# Mutations in a minibinder against a SixA phosphatase family protein

The target is a SixA phosphatase family protein from Bacteroidota.

Target sequence: MILLFSLASFSQTTTFIVLRHAEKADNTKDPNLSADGLIRAEELRKTLSPISVEAIYATPYHRSKQTVTPLATEKRISITEYPADKPYEELVTELIEAHRGKTVVIVGHSNSVPEILKALTKNTFAVTINESQFDNLFVVTLTDGKQAEVAQMKYGKSTP

Starting binder sequence: QDGPLFVSIVKNADGTFTVTVSDEDGDGTSATVQLPKGADPRKSPVVRLAIRLMQNRMRRRQRQ

Predicted structure:
Amino acid sequence: MILLFSLASFSQTTTFIVLRHAEKADNTKDPNLSADGLIRAEELRKTLSPISVEAIYATPYHRSKQTVTPLATEKRISITEYPADKPYEELVTELIEAHRGKTVVIVGHSNSVPEILKALTKNTFAVTINESQFDNLFVVTLTDGKQAEVAQMKYGKSTP
Amino acid sequence: QDGPLFVSIVKNADGTFTVTVSDEDGDGTSATVQLPKGADPRKSPVVRLAIRLMQNRMRRRQRQ
Repeated sequence: MILLFSLASFSQTTTFIVLRHAEKADNTKDPNLSADGLIRAEELRKTLSPISVEAIYATPYHRSKQTVTPLATEKRISITEYPADKPYEELVTELIEAHRGKTVVIVGHSNSVPEILKALTKNTFAVTINESQFDNLFVVTLTDGKQAEVAQMKYGKSTP
Repeated sequence: QDGPLFVSIVKNADGTFTVTVSDEDGDGTSATVQLPKGADPRKSPVVRLAIRLMQNRMRRRQRQ
């Protein structure tokens, strides 16, 4: 009798939470968060408090890192920087490999978050983020053998 | 007072799904989910997570 070995594992779900940095104090080169931005960073912490987060990635700007500082402190994880000019397909490929089956937060910018979402979904999800919008929270689940799924949520004070 | 969390599932003409998770008594905040053809909305990981995050938002509103 030949018993075919069946692998009992394996549909893992990898989760990405993708957002733009919170409100900035001014239009200088590397501004800090404004007062509203600091409130939004705290709202992000509260929003994501009920879930496990393995890693947090942010571009190397004050506004990006400060957006996730309350969350990083609560989860007891360091913020990992990624270059703002890193090709999006390369970023996504590396993060999927590094964090399979886990949850990762990525902070980007109004021009990069849509491209990160396109890379994660293999171009099946598109969105435009206007310069006035800071309240979007995108959740992407990648399950082995399935197409990506995306939720678009709002958090904190509305910025229509 | 805590309002109900509503989940609306619509199958689109192209076979995809639109799922909306909303807080009826809140500030009109909702999560919108697009699911591909062949997805099962009842088993969607992103829908489950969106519901969990929205439930947390509702509980936080109650504590205020």

All structures and binding effects reported here are computed, and none are measured.

## Ser44Asp

Binder Ser44, in a loop, hydrogen-bonds to target Glu149. The Ser44Asp mutant is predicted to bind far worse than the reference, meaning the best design so far, here the starting binder. Aspartate places a negative charge beside Glu149, and binder Pro45 loses contact with target Thr13 and Thr141. Repulsion in place of a hydrogen bond is the likely cause.

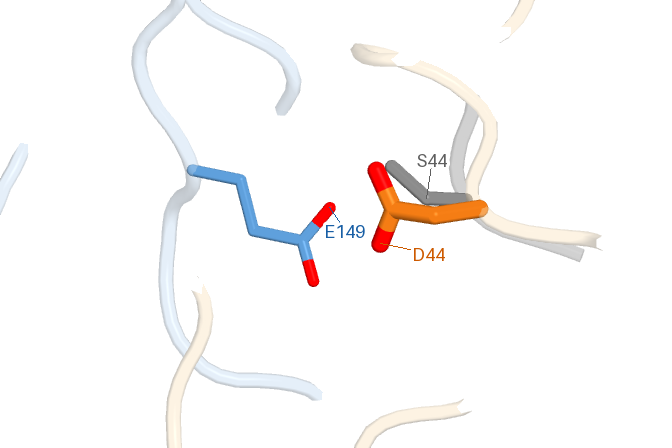
Ser44Asp beside target Glu149, with the old side chain gray, the new one orange and target residues blue. In every panel, a dashed line is a polar contact in that particular model; the description keeps to bonds found in a majority of the models.

## Val46Gln

Val46, in the binder's helix, rests against target Val139, Thr141, Glu149, Val150 and Ala151. The computed verdict on Val46Gln is greatly reduced binding. No reliable bound structure emerges, possibly because glutamine is too long and polar for this enclosed site.

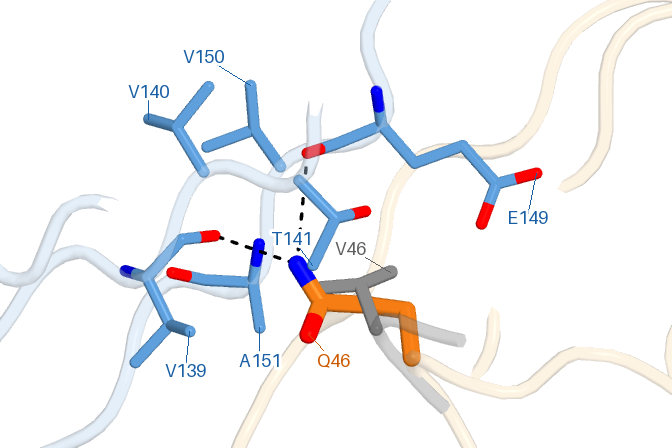
Val46Gln with target Val139, Thr141 and Glu149 to Ala151.

## Pro45Lys, Ala50Val and Leu53Glu

In the binder's helix, Pro45 contacts target Thr13 and Thr141, Ala50 grazes Ala151 and Met153, and Leu53 lies against Leu48 and Met153. This mutant is expected to bind much more loosely than the reference.

Lys45 hydrogen-bonds to target Thr13 but leaves Thr141, Val50 remains marginal, and Glu53 loses Leu48. A charge on this hydrophobic patch is plausibly costly, although the three effects cannot be separated.

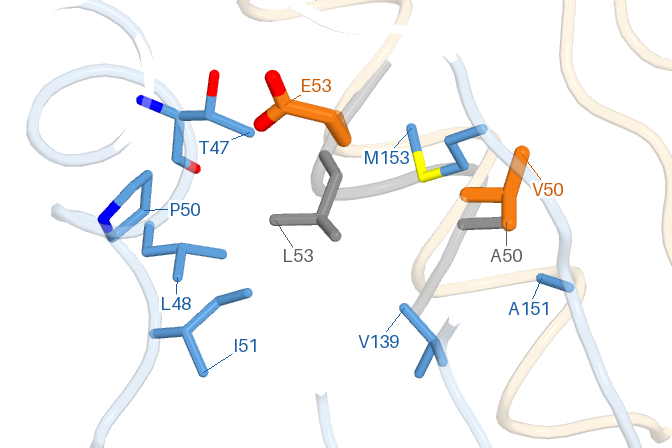
Leu53Glu and Ala50Val with target residues including Leu48, Ala151 and Met153.

## Leu53Ala

Here binder Leu53, which spans target Leu48 and Met153, changes alone. Leu53Ala is a large predicted regression from the reference. Alanine loses Leu48 and scarcely reaches Met153. Since no charge is introduced, the result suggests that leucine's nonpolar bulk itself matters.

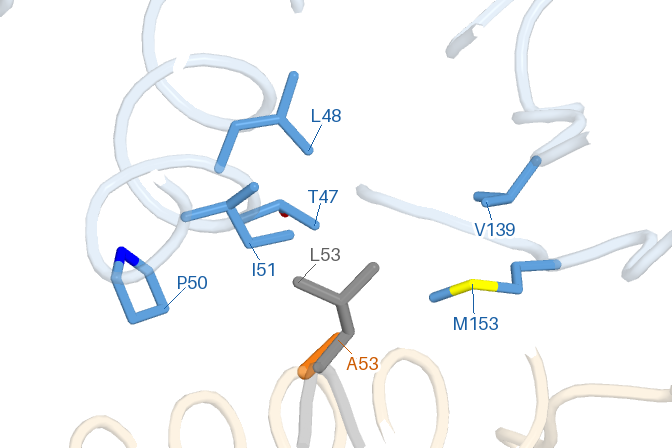
Leu53Ala with target residues including Leu48, Val139 and Met153.

## Gln34Asp

Binder Gln34, just past the third strand, forms a backbone hydrogen bond with target Val150. Carrying Gln34Asp, the binder is impaired in predicted binding. Asp34 loses that bond and only brushes Val150, so the short, charged side chain may disturb the pairing of the two backbones.

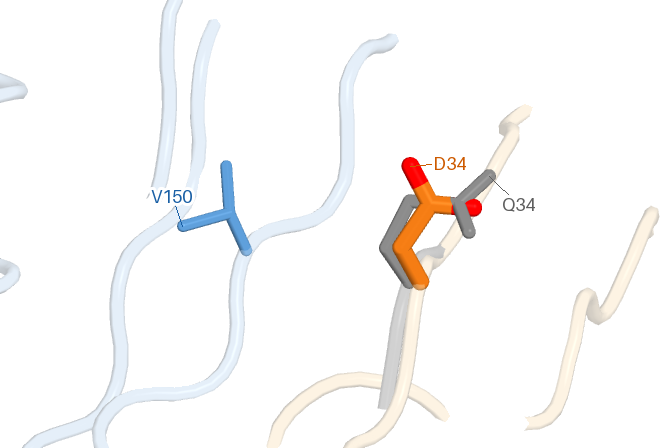
Gln34Asp beside target Val150.

## Ser30Gly, Pro36Ser and Arg60Glu

Binder Ser30, in the third strand, skims target Gln152 to Lys154, and Pro36, in a loop, contacts Gln147. Binder Arg60, in the helix, forms a salt bridge with target Glu43 and lies against Lys46. The mutant is predicted to bind about as well as the reference, which is retained.

Gly30 gains a backbone hydrogen bond with target Lys154, Ser36 keeps the Gln147 contact, and Glu60 has no stable partner. Either the salt bridge contributes little or gains elsewhere offset its loss.

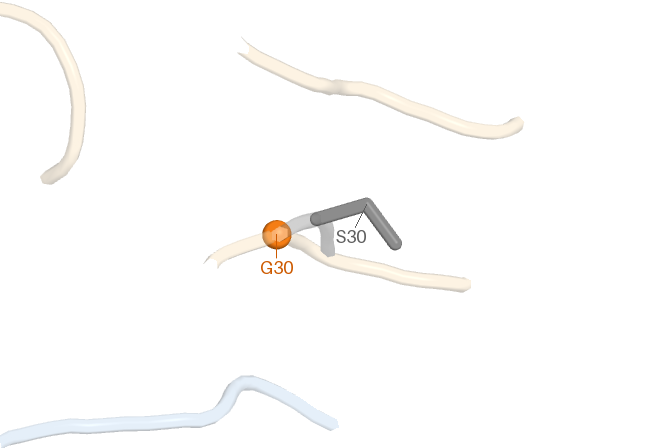
Ser30Gly, with no target residue near enough to be drawn.

## Thr32His, Gln34Val and Ala50Lys

Binder Thr32, in the third strand, and Gln34 pair through their backbones with target Gln152 and Val150, while Ala50 sits at the edge of contact with Ala151 and Met153. The predicted verdict is sharply reduced binding.

Both backbone bonds persist, Val34 reaches target Phe125, and Lys50 meets Met153. These contacts do not explain the decline, though a lysine beside the hydrophobic patch may be unfavorable.

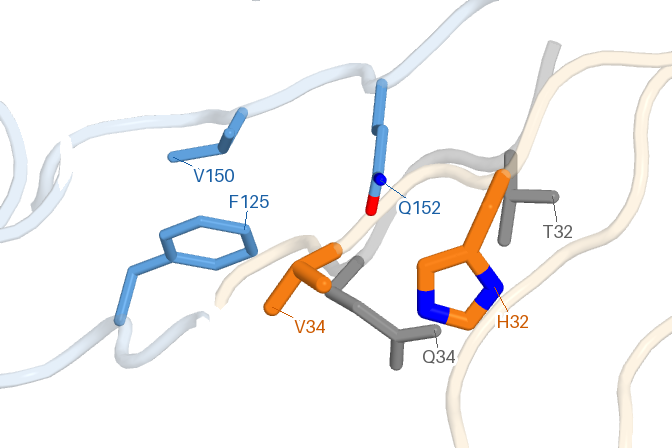
Thr32His and Gln34Val with target Phe125, Val150 and Gln152.

## Thr32Glu, Ala39Ser and Ala50Ser

Binder Thr32 bonds to the backbone of target Gln152. Binder Ala39, in a loop, lightly touches target Glu149, as Ala50 does Ala151 and Met153. This mutant is expected to bind more loosely than the reference.

Glu32 keeps the backbone bond, Ser50 stays marginal, and Ser39 makes no lasting contact. Such small differences identify no clear cause.

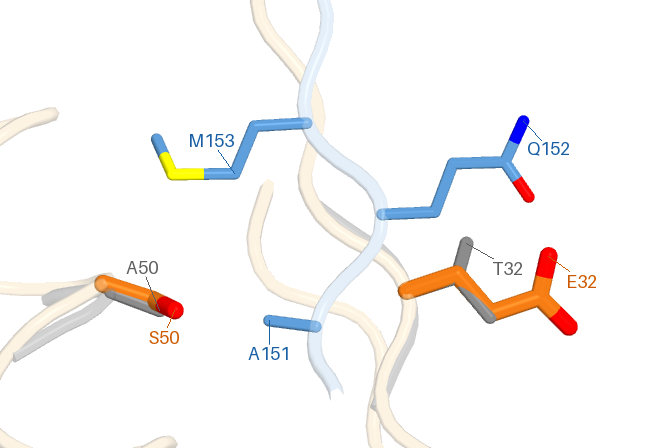
Thr32Glu and Ala50Ser with target Ala151, Gln152 and Met153.

## Leu35Asp

Binder Leu35, in the loop after the third strand, lies against target Glu149. Leu35Asp is a predicted improvement and becomes the new reference.

Asp35 has no steady target partner, so the benefit is probably indirect. Binder Gln34 gains contact with target Phe125, and binder Arg57 hydrogen-bonds to the backbone of target Lys154 and Gly156, while Pro36, Pro45 and Met54 of the binder give up some packing. Releasing this loop from Glu149 may let the binder settle differently.

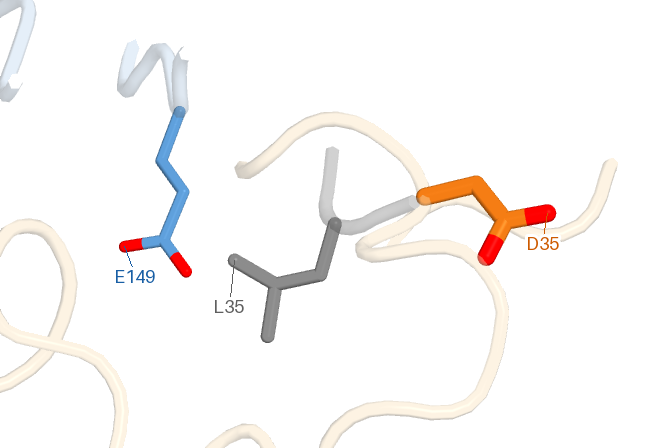
Leu35Asp near target Glu149.

## Ala31Leu, Met54Leu and Arg60Gly

Binder Ala31, in the third strand, contacts target Met153, which Met54 in the helix now only grazes. Binder Arg60 still pairs with target Glu43. With these three mutations, predicted binding is severely impaired.

The complex cannot be modelled with confidence. Leucine at position 31 may crowd target Met153, and glycine may destabilize the helix, but neither is tested alone.

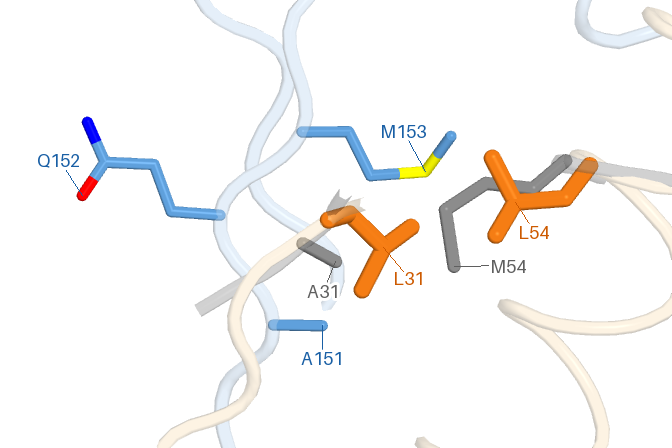
Ala31Leu and Met54Leu with target Ala151, Gln152 and Met153.

## Ala50Glu, Leu53Ile and Arg57Asp

In the reference helix, Ala50 contacts target Met153, Leu53 contacts Leu48 and Met153, and Arg57 bonds to the backbone of Lys154 and Gly156. The mutant is predicted to bind far worse.

No dependable binding mode is found. Acidic side chains flanking the hydrophobic patch and the different branching of isoleucine are both possible causes.

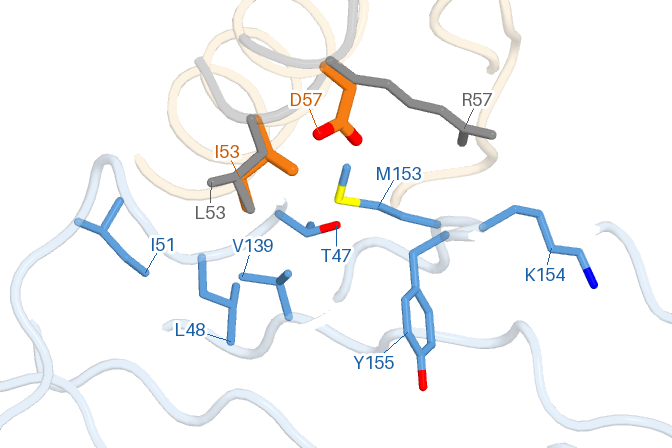
Leu53Ile and Arg57Asp, overlaid on the reference pose, with target residues including Leu48, Met153 and Lys154.

## Ser8Glu, Val46Ala and Arg57Ile

Binder Ser8, in the first strand, has no stable target contact. Binder Val46 sits among target Val139, Thr141 and Glu149 to Ala151, and Arg57 bonds to the backbone of Lys154 and Gly156. The computed verdict is improved binding, and all three mutations pass into the reference.

Glu8 likewise has no partner. Ala46 touches target Thr141 and Glu149 and forms a backbone hydrogen bond to Thr141, while Ile57 trades arginine's bonds for packing against target Thr47. Binder Gln34 now hydrogen-bonds to target Thr124, and binder Met54 regains Met153. A smaller residue at 46 and a nonpolar one at 57 may seat the helix better, but no single mutation can be credited.

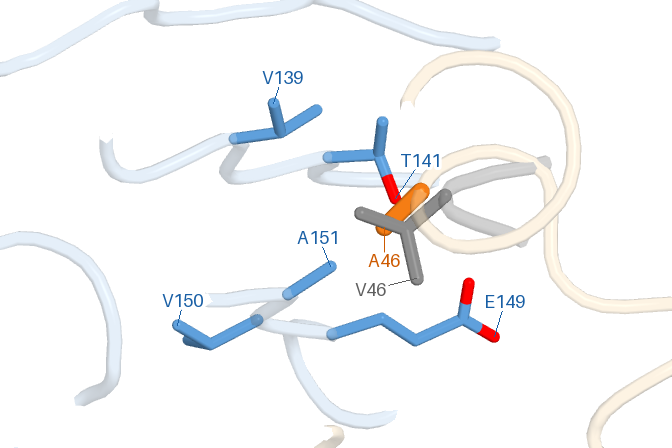
Val46Ala with target Val139, Thr141 and Glu149 to Ala151.

## Arg60Leu

Binder Arg60 forms its salt bridge with target Glu43 and rests on Lys46. The Arg60Leu mutant is expected to be on par with the reference and is not adopted. Leucine keeps the Lys46 contact without the salt bridge. Together with the mutant containing Arg60Glu, this suggests that the charge pair is dispensable.

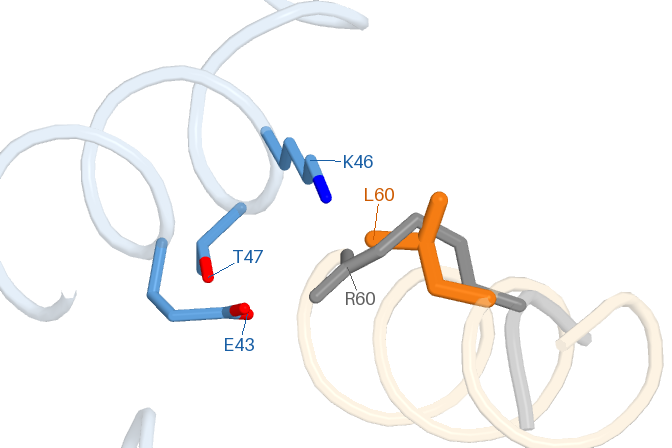
Arg60Leu with target Glu43, Lys46 and Thr47.

## Leu53Thr

Binder Leu53 still bridges target Leu48 and Met153. Leu53Thr is a steep predicted regression. Threonine keeps Met153 but misses Leu48, and binder Gln34 loses its hydrogen bonds to target Thr124. As with alanine, the shorter side chain appears unable to cover the patch.

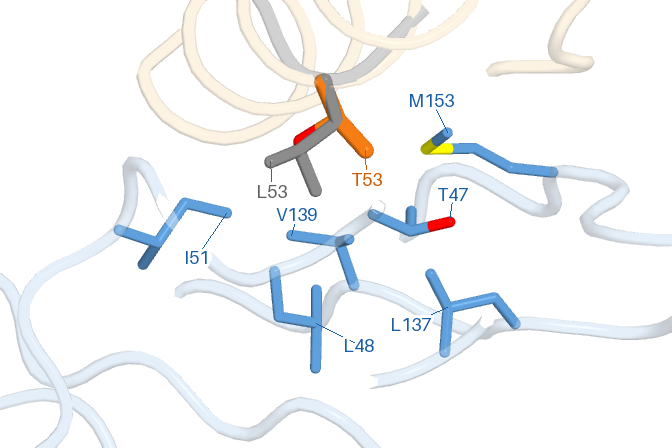
Leu53Thr with target residues including Leu48, Leu137 and Met153.

## Arg52Glu, Leu53Asn and Arg60Asp

Along the binder's helix, Arg52 hydrogen-bonds to the backbone of target Pro50, Leu53 covers Leu48 and Met153, and Arg60 pairs with Glu43. Carrying these mutations, the binder is heavily impaired in predicted binding.

No credible complex results. The loss of Leu53 could suffice, given the single mutants there, although the two charge reversals may contribute.

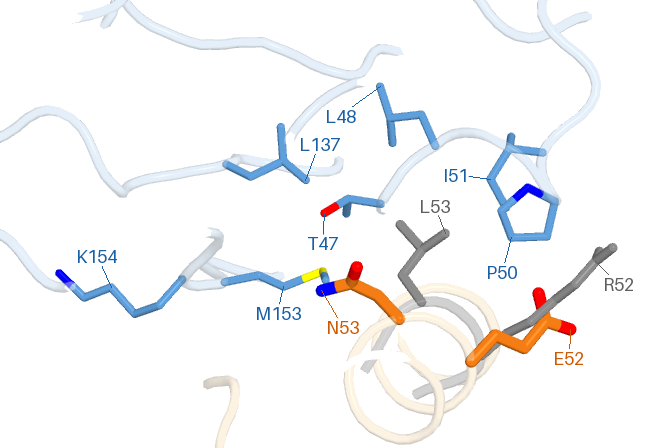
Leu53Asn and Arg52Glu with target residues including Leu48, Pro50 and Met153.

## Val10Thr

Binder Val10, in the first strand, makes no consistent contact with the target. The Val10Thr mutant is predicted to bind essentially no differently, and the reference stands. Threonine also finds no partner, which fits a conservative change outside the interface.

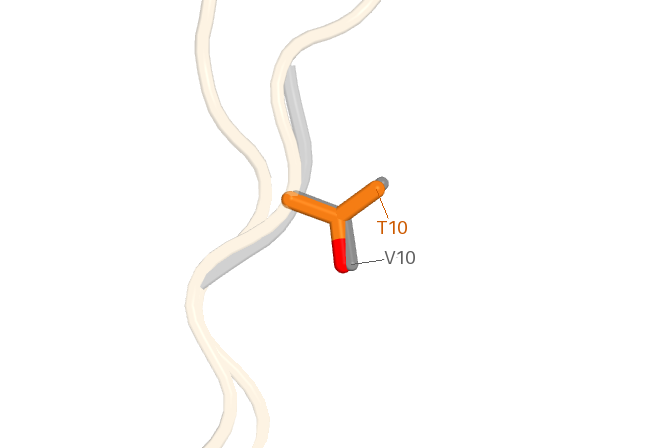
Val10Thr, with no target residue within drawing range.

## Ser30Ile, Ala46Asp and Leu53His

Binder Ser30 skims target Gln152 to Lys154, Ala46 sits against Thr141 and Glu149, and Leu53 lies on Leu48 and Met153. The computed verdict is greatly reduced binding.

The bound arrangement is too uncertain to assign contacts. Aspartate would bring like charge near target Glu149, and histidine would put a polar ring on the hydrophobic patch, but their shares are unresolved.

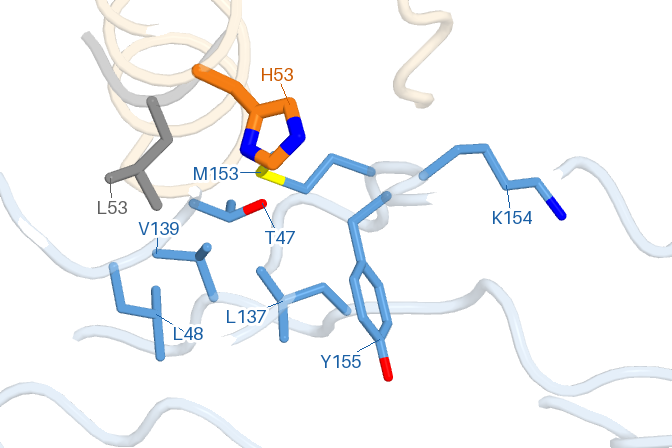
Leu53His, overlaid on the reference pose, with target residues including Leu48, Val139 and Met153.

## The final design and what the target favors

The best design overall carries Ser8Glu, Leu35Asp, Val46Ala and Arg57Ile. It is predicted to bind better than the starting binder, through a confidently modelled interface.

Final binder sequence: QDGPLFVEIVKNADGTFTVTVSDEDGDGTSATVQDPKGADPRKSPAVRLAIRLMQNIMRRRQRQ

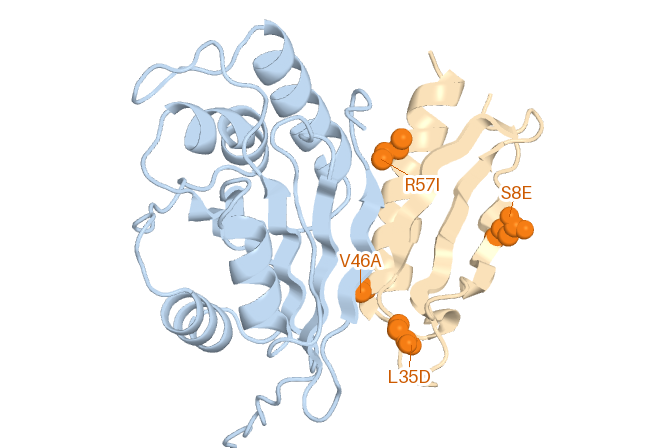
The final complex, with the target pale blue, the binder pale orange and the side chains that differ from the start as orange spheres.

The predictions favor a binder that pairs its backbone with the target's strand at Val150 and Gln152 and lays a helix over the neighboring hydrophobic surface. Leucine at binder position 53, spanning target Leu48 and Met153, is the clearest preference. Alanine and threonine each cause a large predicted loss there, and every combination replacing it also fares much worse.

Near target Thr141 and Glu149, the predictions favor a small nonpolar residue at binder position 46, alanine or valine, and a neutral hydrogen-bond donor such as serine at 44. Glutamine suits position 34, reaching target Thr124 and Phe125 while keeping the backbone bond to Val150. Aspartate at 44 or 34 and glutamine at 46 are best avoided, yet aspartate is favored over leucine at 35, where it does not steadily touch the target.

The evidence is weaker for keeping alanine at binder positions 31 and 50 and for isoleucine at 57 against target Thr47, since these positions change only in combinations. Binder positions 10 and 60 tolerate some variation, and the salt bridge to target Glu43 appears to add little to predicted binding.